# Designing a nanobody against thioredoxin

A tryptophan sits in a loop just ahead of the active-site cysteines of this thioredoxin from Pseudomonadota, offering a broad aromatic surface to a binder. The binder here is a nanobody. All structures and outcomes come from computer prediction, with nothing measured in a laboratory.

Target sequence: MDYQDNIQEINDNDFNIVVLQSKSPVLVDFWAEWCSPCKSMIPILQDISKKYVKKLKLVKINIEKNAIIQEKYLIRSIPTLLLFFNQNLLGTKIGVSSQKELEFFIDSYLKKL

Starting nanobody: QVQLQESGGGTVQPGGSLKLSCSAAPESFKKFKIAGWFRQAPGQEREFVAGIVISGGSAYYADSVKGRFTISRDNAMNAVYLQMNSVKAEDTAVYYCAATGKYSSLRREKWYDYWGQGTQVTVSS

Modelled complex:
């Protein structure tokens, strides 16, 4: 089983329909191939995707290939995670995070829904 | 307050070589996460040439210079270099060094916080 297939890669053109129009909360991972800290989070994000299946959609967007969304949300540093629901940006997590930190971040917003 | 100082520009014959240097004070350089070289020819927009991740030394290049130019850094000297080999007339431009303390896009000038004044490279027959 390839755990890397659980996180959909999206582009600038997909963002509106996949993220903003989603019926579920969406966690968006901003990354790049040269970003070693981003890569260190891959296993953690895969575990989060499995733990929150049916509660949360995880997607990723490569900032070197997708400038429009990076500029719109002023992503000045990667890794950065954005959490969306109902077309609204609920929260931002900047930098490398432990699984425990990410679960706390996600749960604090999901419990309010 | 961060100052990047380019040097090494000048005139070079087609097919020749030139090495550009970019330095900063140690206190500034130690905070950099990425650095890059951009260039601007007369009447053209500034374009990406090469970028480097300071900690690991991973390097990235525009297609137009790939295989001919090499970006490198020397953390002991607080410097970034651009080795230009097999230069062509279209390499004539003002070359700018840029850096930032954040992991943002290597290719896009918008995300670089600090810039040098530029150094002229002229490829003449």
């Amino acid at each position: 089983m390839d755990y890397q297939d659980n996180i959909q890669e999206i582009n600038d053109n997909d963002f509106n329909i996949v993220v903003l129009q989603s019926k579920s909360p969406v966690l968006v991972d901003f990354w790049a191939e040269w970003c070693s800290p981003c890569k260190s989070m891959i296993p953690i994000l895969q575990d989060i995707s499995k733990k929150y299946v049916k509660k949360l959609k995880l997607v990723k967007i490569n900032i070197e290939k997708n400038a429009i969304i990076q500029e719109k949300y002023l992503i000045r540093s990667i890794p950065t995670l954005l959490l969306f629901f109902n077309q609204n940006l609920l929260g931002t997590k900047i930098g490398v995070s432990s699984q425990k930190e990410l679960e706390f971040f996600i749960d604090s917003y999901l419990k309010k829904l | 307050q961060v100052q990047l100082q380019e040097s090494g520009g000048g005139t070079v014959q087609p097919g020749g070589s030139l090495k550009l240097s970019c330095s900063a004070a140690p206190e500034s350089f130690k905070k950099f996460k990425i650095a890059g070289w951009f260039r601007q020819a007369p009447g053209q927009e500034r374009e990406f040439v090469a970028g480097i991740v300071i900690s690991g030394g991973s390097a990235y290049y525009a297609d137009s210079v790939k295989g001919r130019f090499t970006i490198s850094r020397d953390n002991a000297m607080n410097a970034v270099y651009l080795q230009m080999n097999s230069v062509k007339a279209e390499d004539t431009a003002v070359y700018y060094c840029a850096a930032t303390g954040k992991y943002s896009s290597l290719r896009r000038e918008k995300w670089y916080d600090y810039w040098g004044q530029g150094t002229q490279v002229t490829v003449s027959s």

Numbering runs sequentially along each chain, without an antibody scheme. Target residues are always labelled as such, and all others are the nanobody's. Its CDR2 and CDR3 loops make the initial contacts. Each step alters the parent sequence, meaning the best design so far, and is compared with it.

## Step 1: lysine 30 to arginine, phenylalanine 32 to leucine, threonine 100 to asparagine, lysine 102 to proline

Q: Of these four, only Lys102 in CDR3 has a steady contact, lying against target Arg76. How does the combination fare?

A: The calculation strongly disfavors it, and no reliable complex emerges. Proline may distort CDR3, but the four effects cannot be separated.

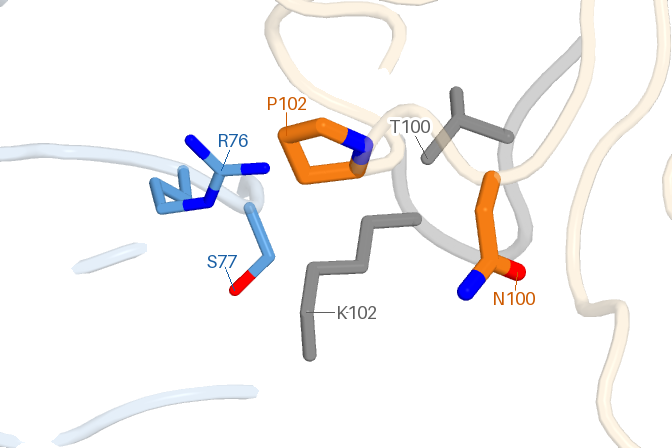
Lysine 102 to proline and threonine 100 to asparagine near target Arg76 and Ser77, with old side chains gray, new ones orange and target residues blue. Each close-up shows one of several predicted models, with close polar atoms joined by dashes; a bond that most other predictions lack is treated as absent in the text.

## Step 2: serine 105 to asparagine

Q: Ser105 in CDR3 hydrogen-bonds to target Glu64. Can an amide take over?

A: The substitution is heavily disfavored, leaving the binding mode uncertain. Asparagine can also donate hydrogen bonds, so serine's small size and precise reach probably matter.

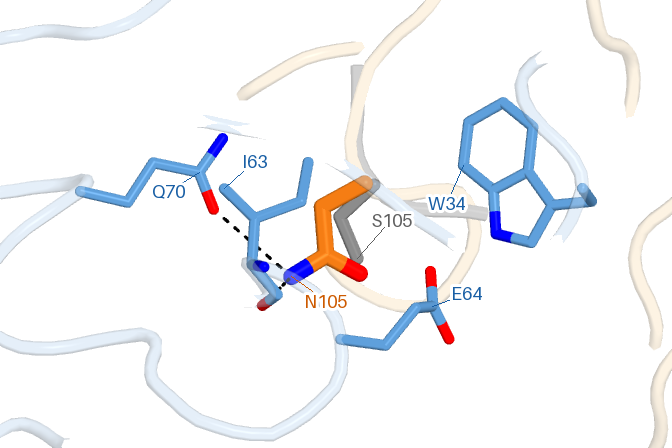
Serine 105 to asparagine, with target Trp34, Ile63, Glu64 and Gln70.

## Step 3: serine 105 to aspartate

Q: What if an acid replaces the hydroxyl bonded to target Glu64?

A: This is also strongly disfavored, with no dependable placement. Aspartate is larger, lacks serine's donor and would likely repel the glutamate.

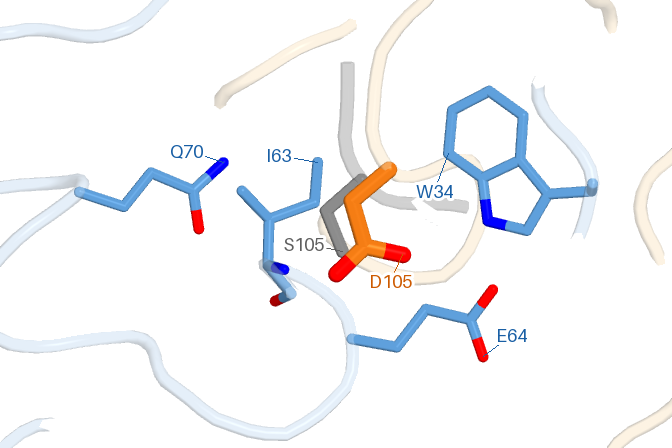
Serine 105 to aspartate beside target Glu64 and Gln70.

## Step 4: tyrosine 60 to tryptophan, lysine 102 to tyrosine, tyrosine 103 to arginine, arginine 107 to asparagine

Q: Tyr60 in CDR2 and Tyr103 in CDR3 rest on target Trp34, and Tyr103 also forms a backbone-to-backbone hydrogen bond with target Ile78. Lys102 touches target Arg76, and Arg107 touches target Glu64. What follows from replacing all four?

A: The set is disfavored by a wide margin and yields no credible complex. Losing aromatic packing at 103 is one possible cause among several.

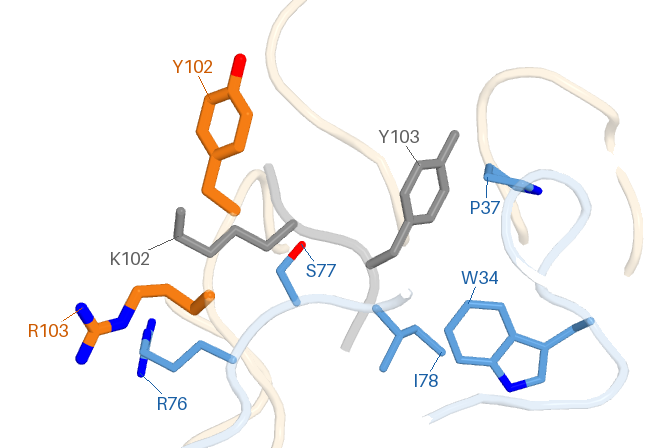
Tyrosine 103 to arginine and lysine 102 to tyrosine, overlaid on the parent's pose near target Trp34, Arg76 and Ile78.

## Step 5: tyrosine 103 to isoleucine, serine 105 to threonine, leucine 106 to arginine, arginine 108 to histidine

Q: Tyr103 and Leu106 contact target Trp34, while Ser105 and the Leu106 backbone bond to target Glu64. Arg108 bonds to the backbone of target Ile63 and Glu64 and lies against target Ala67. How does the rewritten CDR3 compare?

A: The calculation strongly disfavors it and cannot place it with confidence. Too many contacts change to blame any single one.

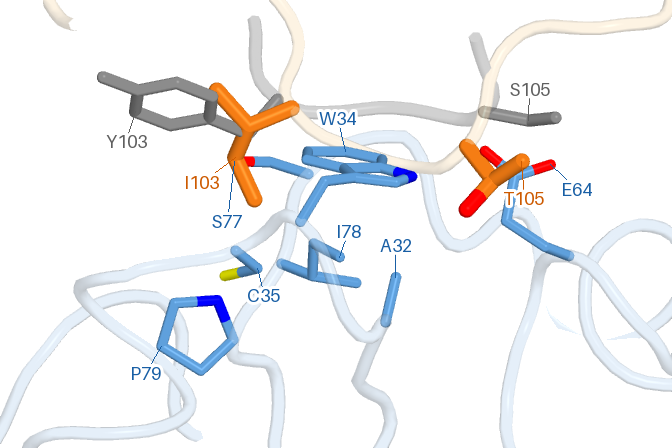
Tyrosine 103 to isoleucine and serine 105 to threonine, overlaid on the parent's pose near target Trp34, Glu64 and Ile78.

## Step 6: lysine 102 to valine

Q: Lys102 lies against target Arg76. What does a short, branched side chain do here?

A: Valine is favored by the calculation and enters the parent sequence. It settles against target Ser77 instead. The gain plausibly comes from removing a positive charge beside the arginine, and perhaps from stiffening the loop.

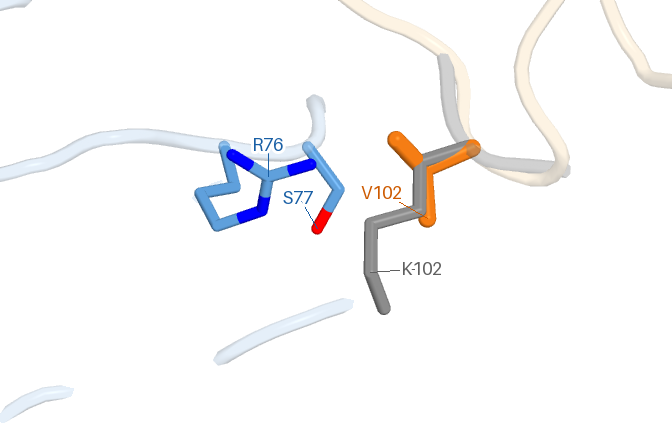
Lysine 102 to valine, with target Arg76 and Ser77.

## Step 7: serine 104 to histidine

Q: Ser104 in CDR3 hydrogen-bonds to target Gln70 and the backbone of target Arg76. How does a polar ring compare?

A: It is disfavored. His104 keeps the bond to target Gln70, bonds to the backbone of target Ile75 and leans on target Arg76. However, Trp111 loses its packing against target Gln70 and Glu71, and Asp113 loses its salt bridge to target Arg76. The ring seems to make contacts at its neighbors' expense.

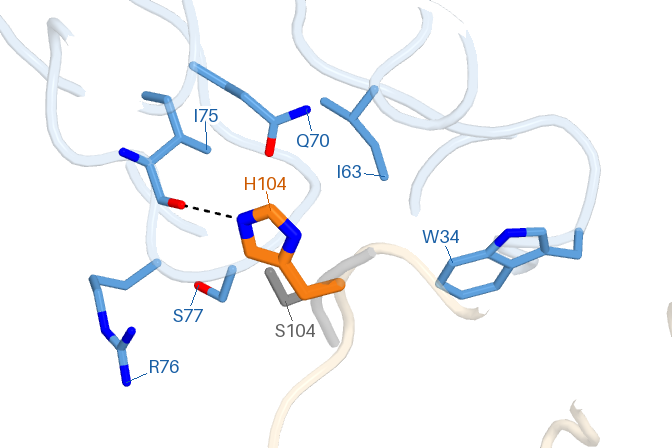
Serine 104 to histidine among target Gln70, Ile75 and Arg76.

## Step 8: serine 105 to lysine

Q: Ser105 bonds to the acidic target Glu64. What happens with a positive charge in its place?

A: Lysine is sharply disfavored, and no trustworthy pose results. With amide, acid and base all faring poorly, a limit on size is a likelier explanation than charge.

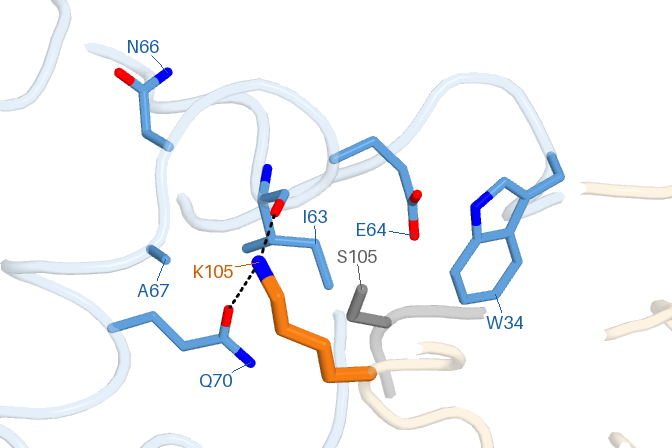
Serine 105 to lysine near target Ile63, Glu64 and Gln70.

## Step 9: tyrosine 60 to phenylalanine

Q: Tyr60 rests on target Trp34. Does its hydroxyl matter?

A: The calculation is essentially indifferent, so the parent sequence stays. Phe60 keeps the packing, suggesting that the hydroxyl adds little, although Arg107 no longer touches target Glu64.

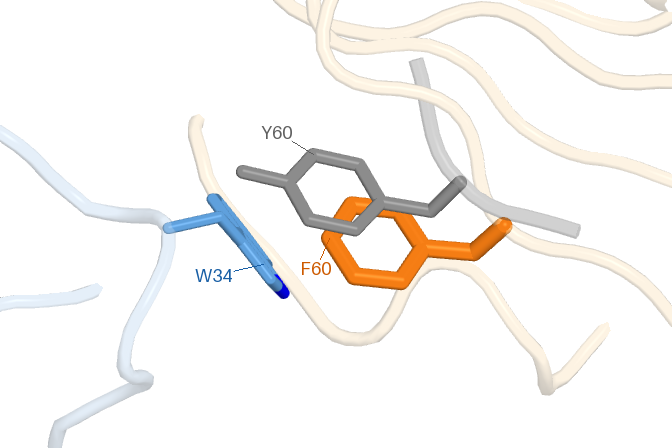
Tyrosine 60 to phenylalanine beside target Trp34.

## Step 10: tyrosine 103 to aspartate

Q: Tyr103 meets target Trp34 with its side chain and target Ile78 with its backbone. Can aspartate serve?

A: It is strongly disfavored, and the complex becomes uncertain. A short acid could in principle keep the backbone bond, so the missing ring or a poorly accommodated charge is the probable cause.

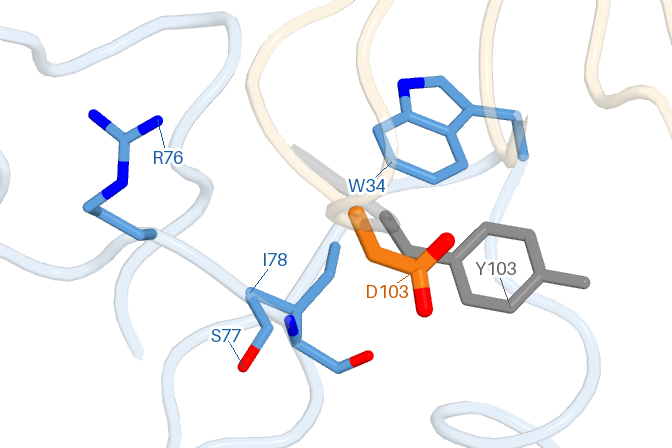
Tyrosine 103 to aspartate, with target Trp34 and Ile78.

## Step 11: lysine 110 to arginine

Q: In the current parent sequence, Lys110 of CDR3 simply lies against target Glu71, on a helix. Does the type of base matter?

A: The calculation favors arginine, which is carried forward. Arg110 forms a salt bridge with target Glu71, probably because its longer reach and flat guanidinium group suit the carboxylate.

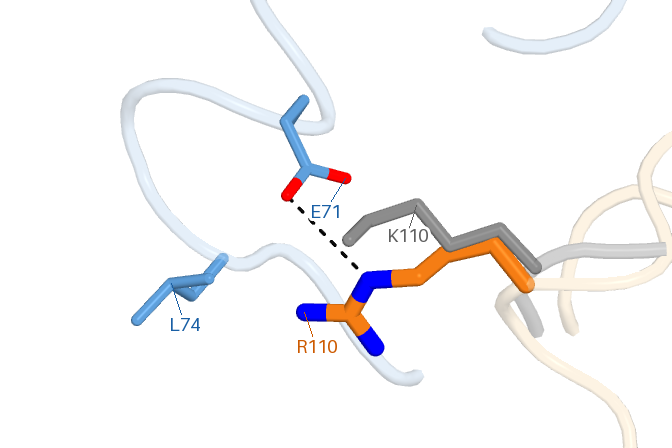
Lysine 110 to arginine, with target Glu71 and Leu74.

## Step 12: phenylalanine 32 to leucine, serine 58 to glutamate, threonine 100 to asparagine, glutamate 109 to alanine

Q: Thr100 only grazes target Arg76, while Phe32 in CDR1, Ser58 in CDR2 and Glu109 in CDR3 have no lasting target contact. What do these changes do together?

A: The group is favored, and all four join the parent sequence. No new residue steadily touches the target. Ser104 also loses its bond to target Gln70, and Asp113 its salt bridge to target Arg76. The contacts do not explain the gain, and no substitution can be credited alone.

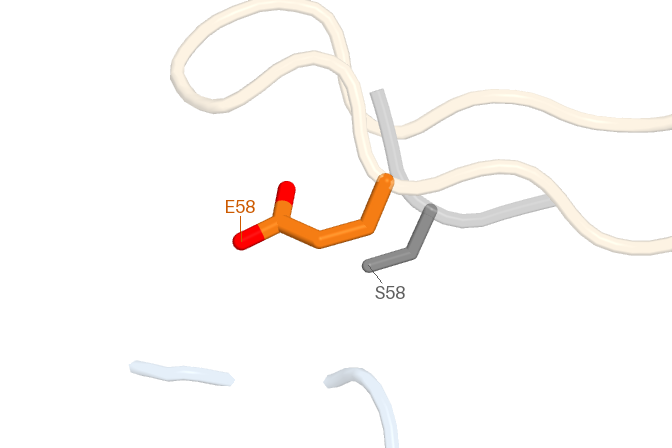
Serine 58 to glutamate, with no target residue near enough to draw.

## Step 13: tyrosine 60 to tryptophan, serine 104 to leucine, leucine 106 to serine, arginine 110 to proline

Q: Tyr60 and Leu106 contact target Trp34, and the Leu106 backbone bonds to target Glu64. Ser104 now only brushes the target, while Arg110 pairs with target Glu71 close to the like-charged target Arg76. How does replacing them turn out?

A: The combination is heavily disfavored, with no convincing pose. Crowding at 104, reduced packing at 106 and a proline in place of the salt bridge could each contribute.

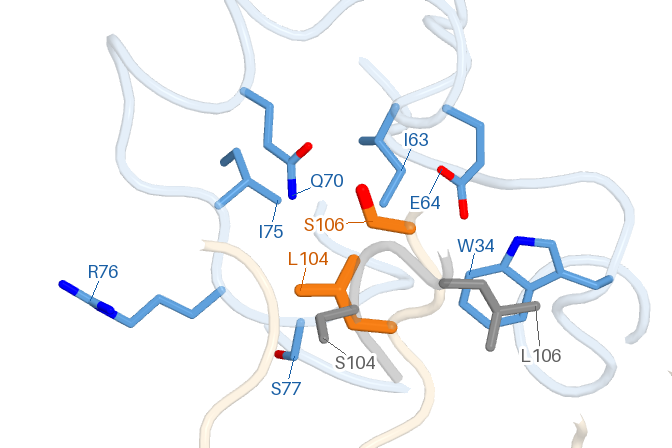
Serine 104 to leucine and leucine 106 to serine, overlaid on the parent's pose near target Trp34, Glu64 and Gln70.

## Step 14: arginine 108 to tryptophan

Q: Arg108 bonds to target Gln70 and the backbone of target Ile63 and Glu64, and rests against target Glu64 and Ala67. Can an indole stand in?

A: The calculation disfavors it. Trp108 retains only the bond to target Ile63 and the contact with target Ala67, and Trp111 loses its bond to target Gln70. Tryptophan's single side-chain donor apparently cannot replace arginine's several.

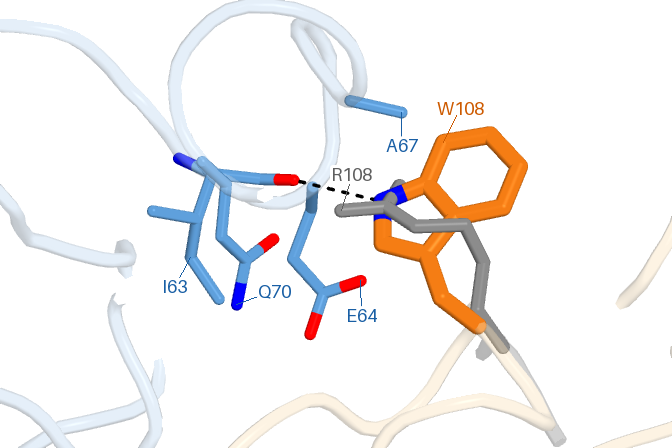
Arginine 108 to tryptophan, with target Ile63, Glu64, Ala67 and Gln70.

## Step 15: tyrosine 60 to arginine

Q: Tyr60 lies on target Trp34. Must this position be aromatic?

A: Arginine is neither favored nor disfavored to any real degree, and is not kept. It still covers target Trp34, which Glu58 now touches too. A flat guanidinium group can stack on an indole, which may explain the tolerance.

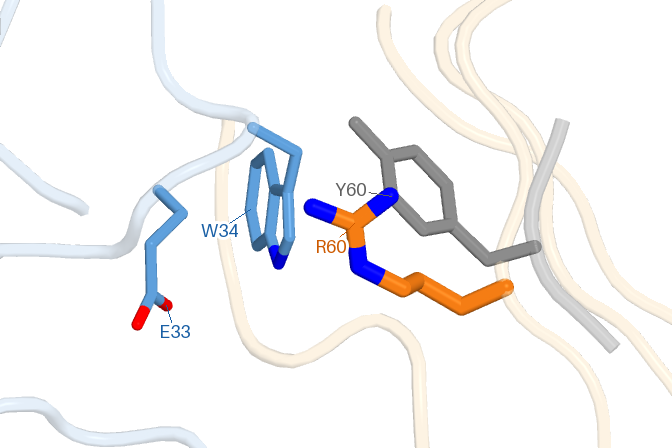
Tyrosine 60 to arginine, with target Glu33 and Trp34.

## Step 16: valine 53 to leucine, serine 104 to alanine, serine 105 to threonine, arginine 108 to asparagine

Q: Val53 in CDR2 touches target Trp34, Ser104 makes only glancing contacts, Ser105 bonds to target Glu64, and Arg108 bonds to target Ile63, Glu64 and Gln70. What is the joint effect?

A: The calculation strongly disfavors the set and finds no reliable arrangement. Earlier single substitutions make 105 and 108 suspects, without establishing the cause.

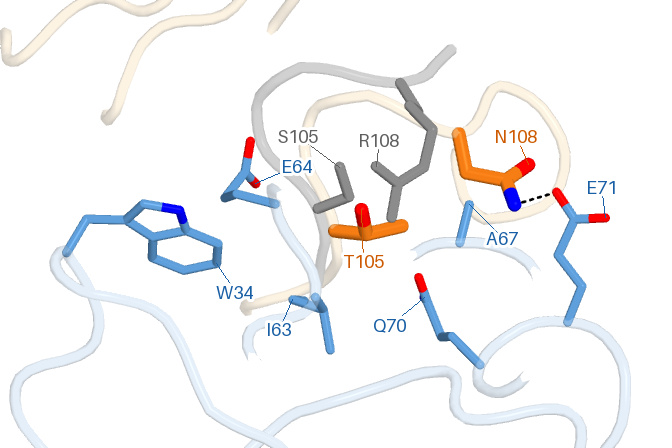
Arginine 108 to asparagine and serine 105 to threonine near target Ile63, Glu64 and Gln70.

## Step 17: tyrosine 60 to phenylalanine

Q: Tyr60 still contacts target Trp34, but the parent sequence has changed since step 9. How does phenylalanine fare now?

A: Again the calculation shows no real preference, and tyrosine stays. Phe60 rests on target Trp34, the nanobody's Ile34 joins it, and Asp113 regains its salt bridge to target Arg76. Extra contacts evidently need not improve a design.

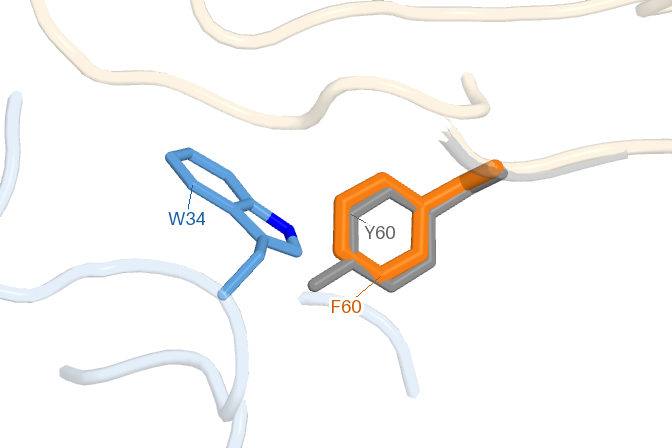
Tyrosine 60 to phenylalanine next to target Trp34.

## Step 18: serine 104 to isoleucine

Q: Ser104 lightly brushes target Trp34, Ile63, Glu64 and Arg76. What does a larger hydrophobic residue do?

A: It is strongly disfavored. Ile104 presses against target Arg76 and Ser77, while Trp111 loses its bond to target Gln70 and its contact with target Leu74. Arg110 also moves apart from target Arg76. As with histidine, bulk here appears to unsettle Trp111.

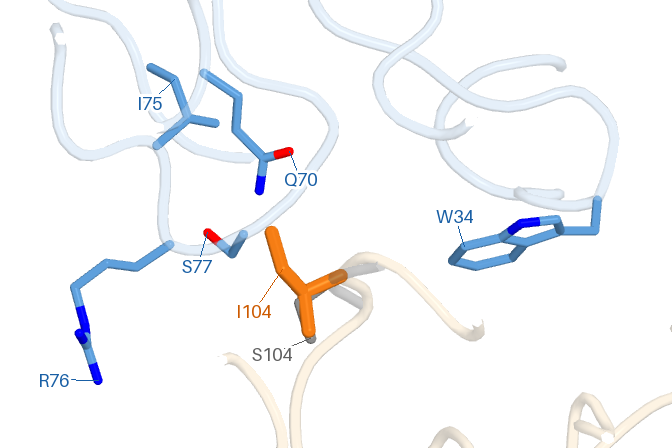
Serine 104 to isoleucine, with target Gln70, Arg76 and Ser77.

## What this target wants from a binder

The best design comes from step 12 and carries Leu32, Glu58, Asn100, Val102, Ala109 and Arg110. The calculation strongly favors it over the start and predicts its interface with confidence.

Final nanobody: QVQLQESGGGTVQPGGSLKLSCSAAPESFKKLKIAGWFRQAPGQEREFVAGIVISGGEAYYADSVKGRFTISRDNAMNAVYLQMNSVKAEDTAVYYCAANGVYSSLRRARWYDYWGQGTQVTVSS

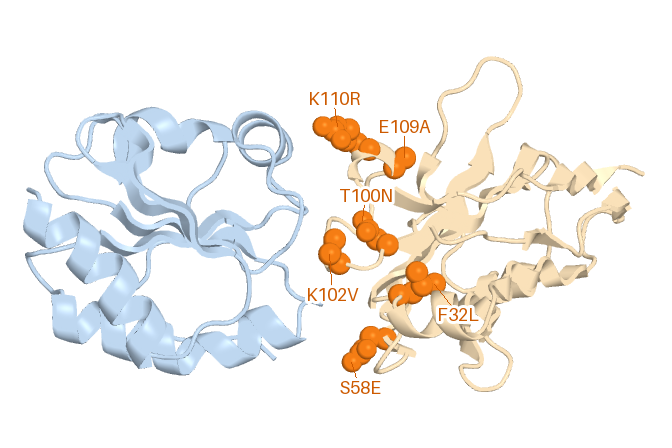
The final complex, with the target pale blue, the nanobody pale orange and side chains that differ from the start as orange spheres.

The predictions favor surrounding target Trp34 with Val53, Tyr60, Tyr103 and Leu106. Position 60 accepts phenylalanine or arginine too. Position 103 appears to need its ring, which also meets target Pro37 while its backbone bonds to target Ile78.

Around target Glu64, they favor the small hydroxyl of Ser105 and the multiple donors of Arg108, alongside the Leu106 backbone bond and Arg107 packing. Valine is preferred to lysine at 102, near target Arg76 and Ser77, and arginine to lysine at 110, opposite target Glu71. Trp111, never substituted, spans target Gln70, Glu71, Leu74, Ile75 and Arg76.

The changes to avoid, according to these predictions, are larger side chains at 104 or 105, an acid at 103 and the loss of hydrogen-bond donors at 108. Every multiple substitution that replaced Tyr103, Ser105 or Leu106 is also strongly disfavored.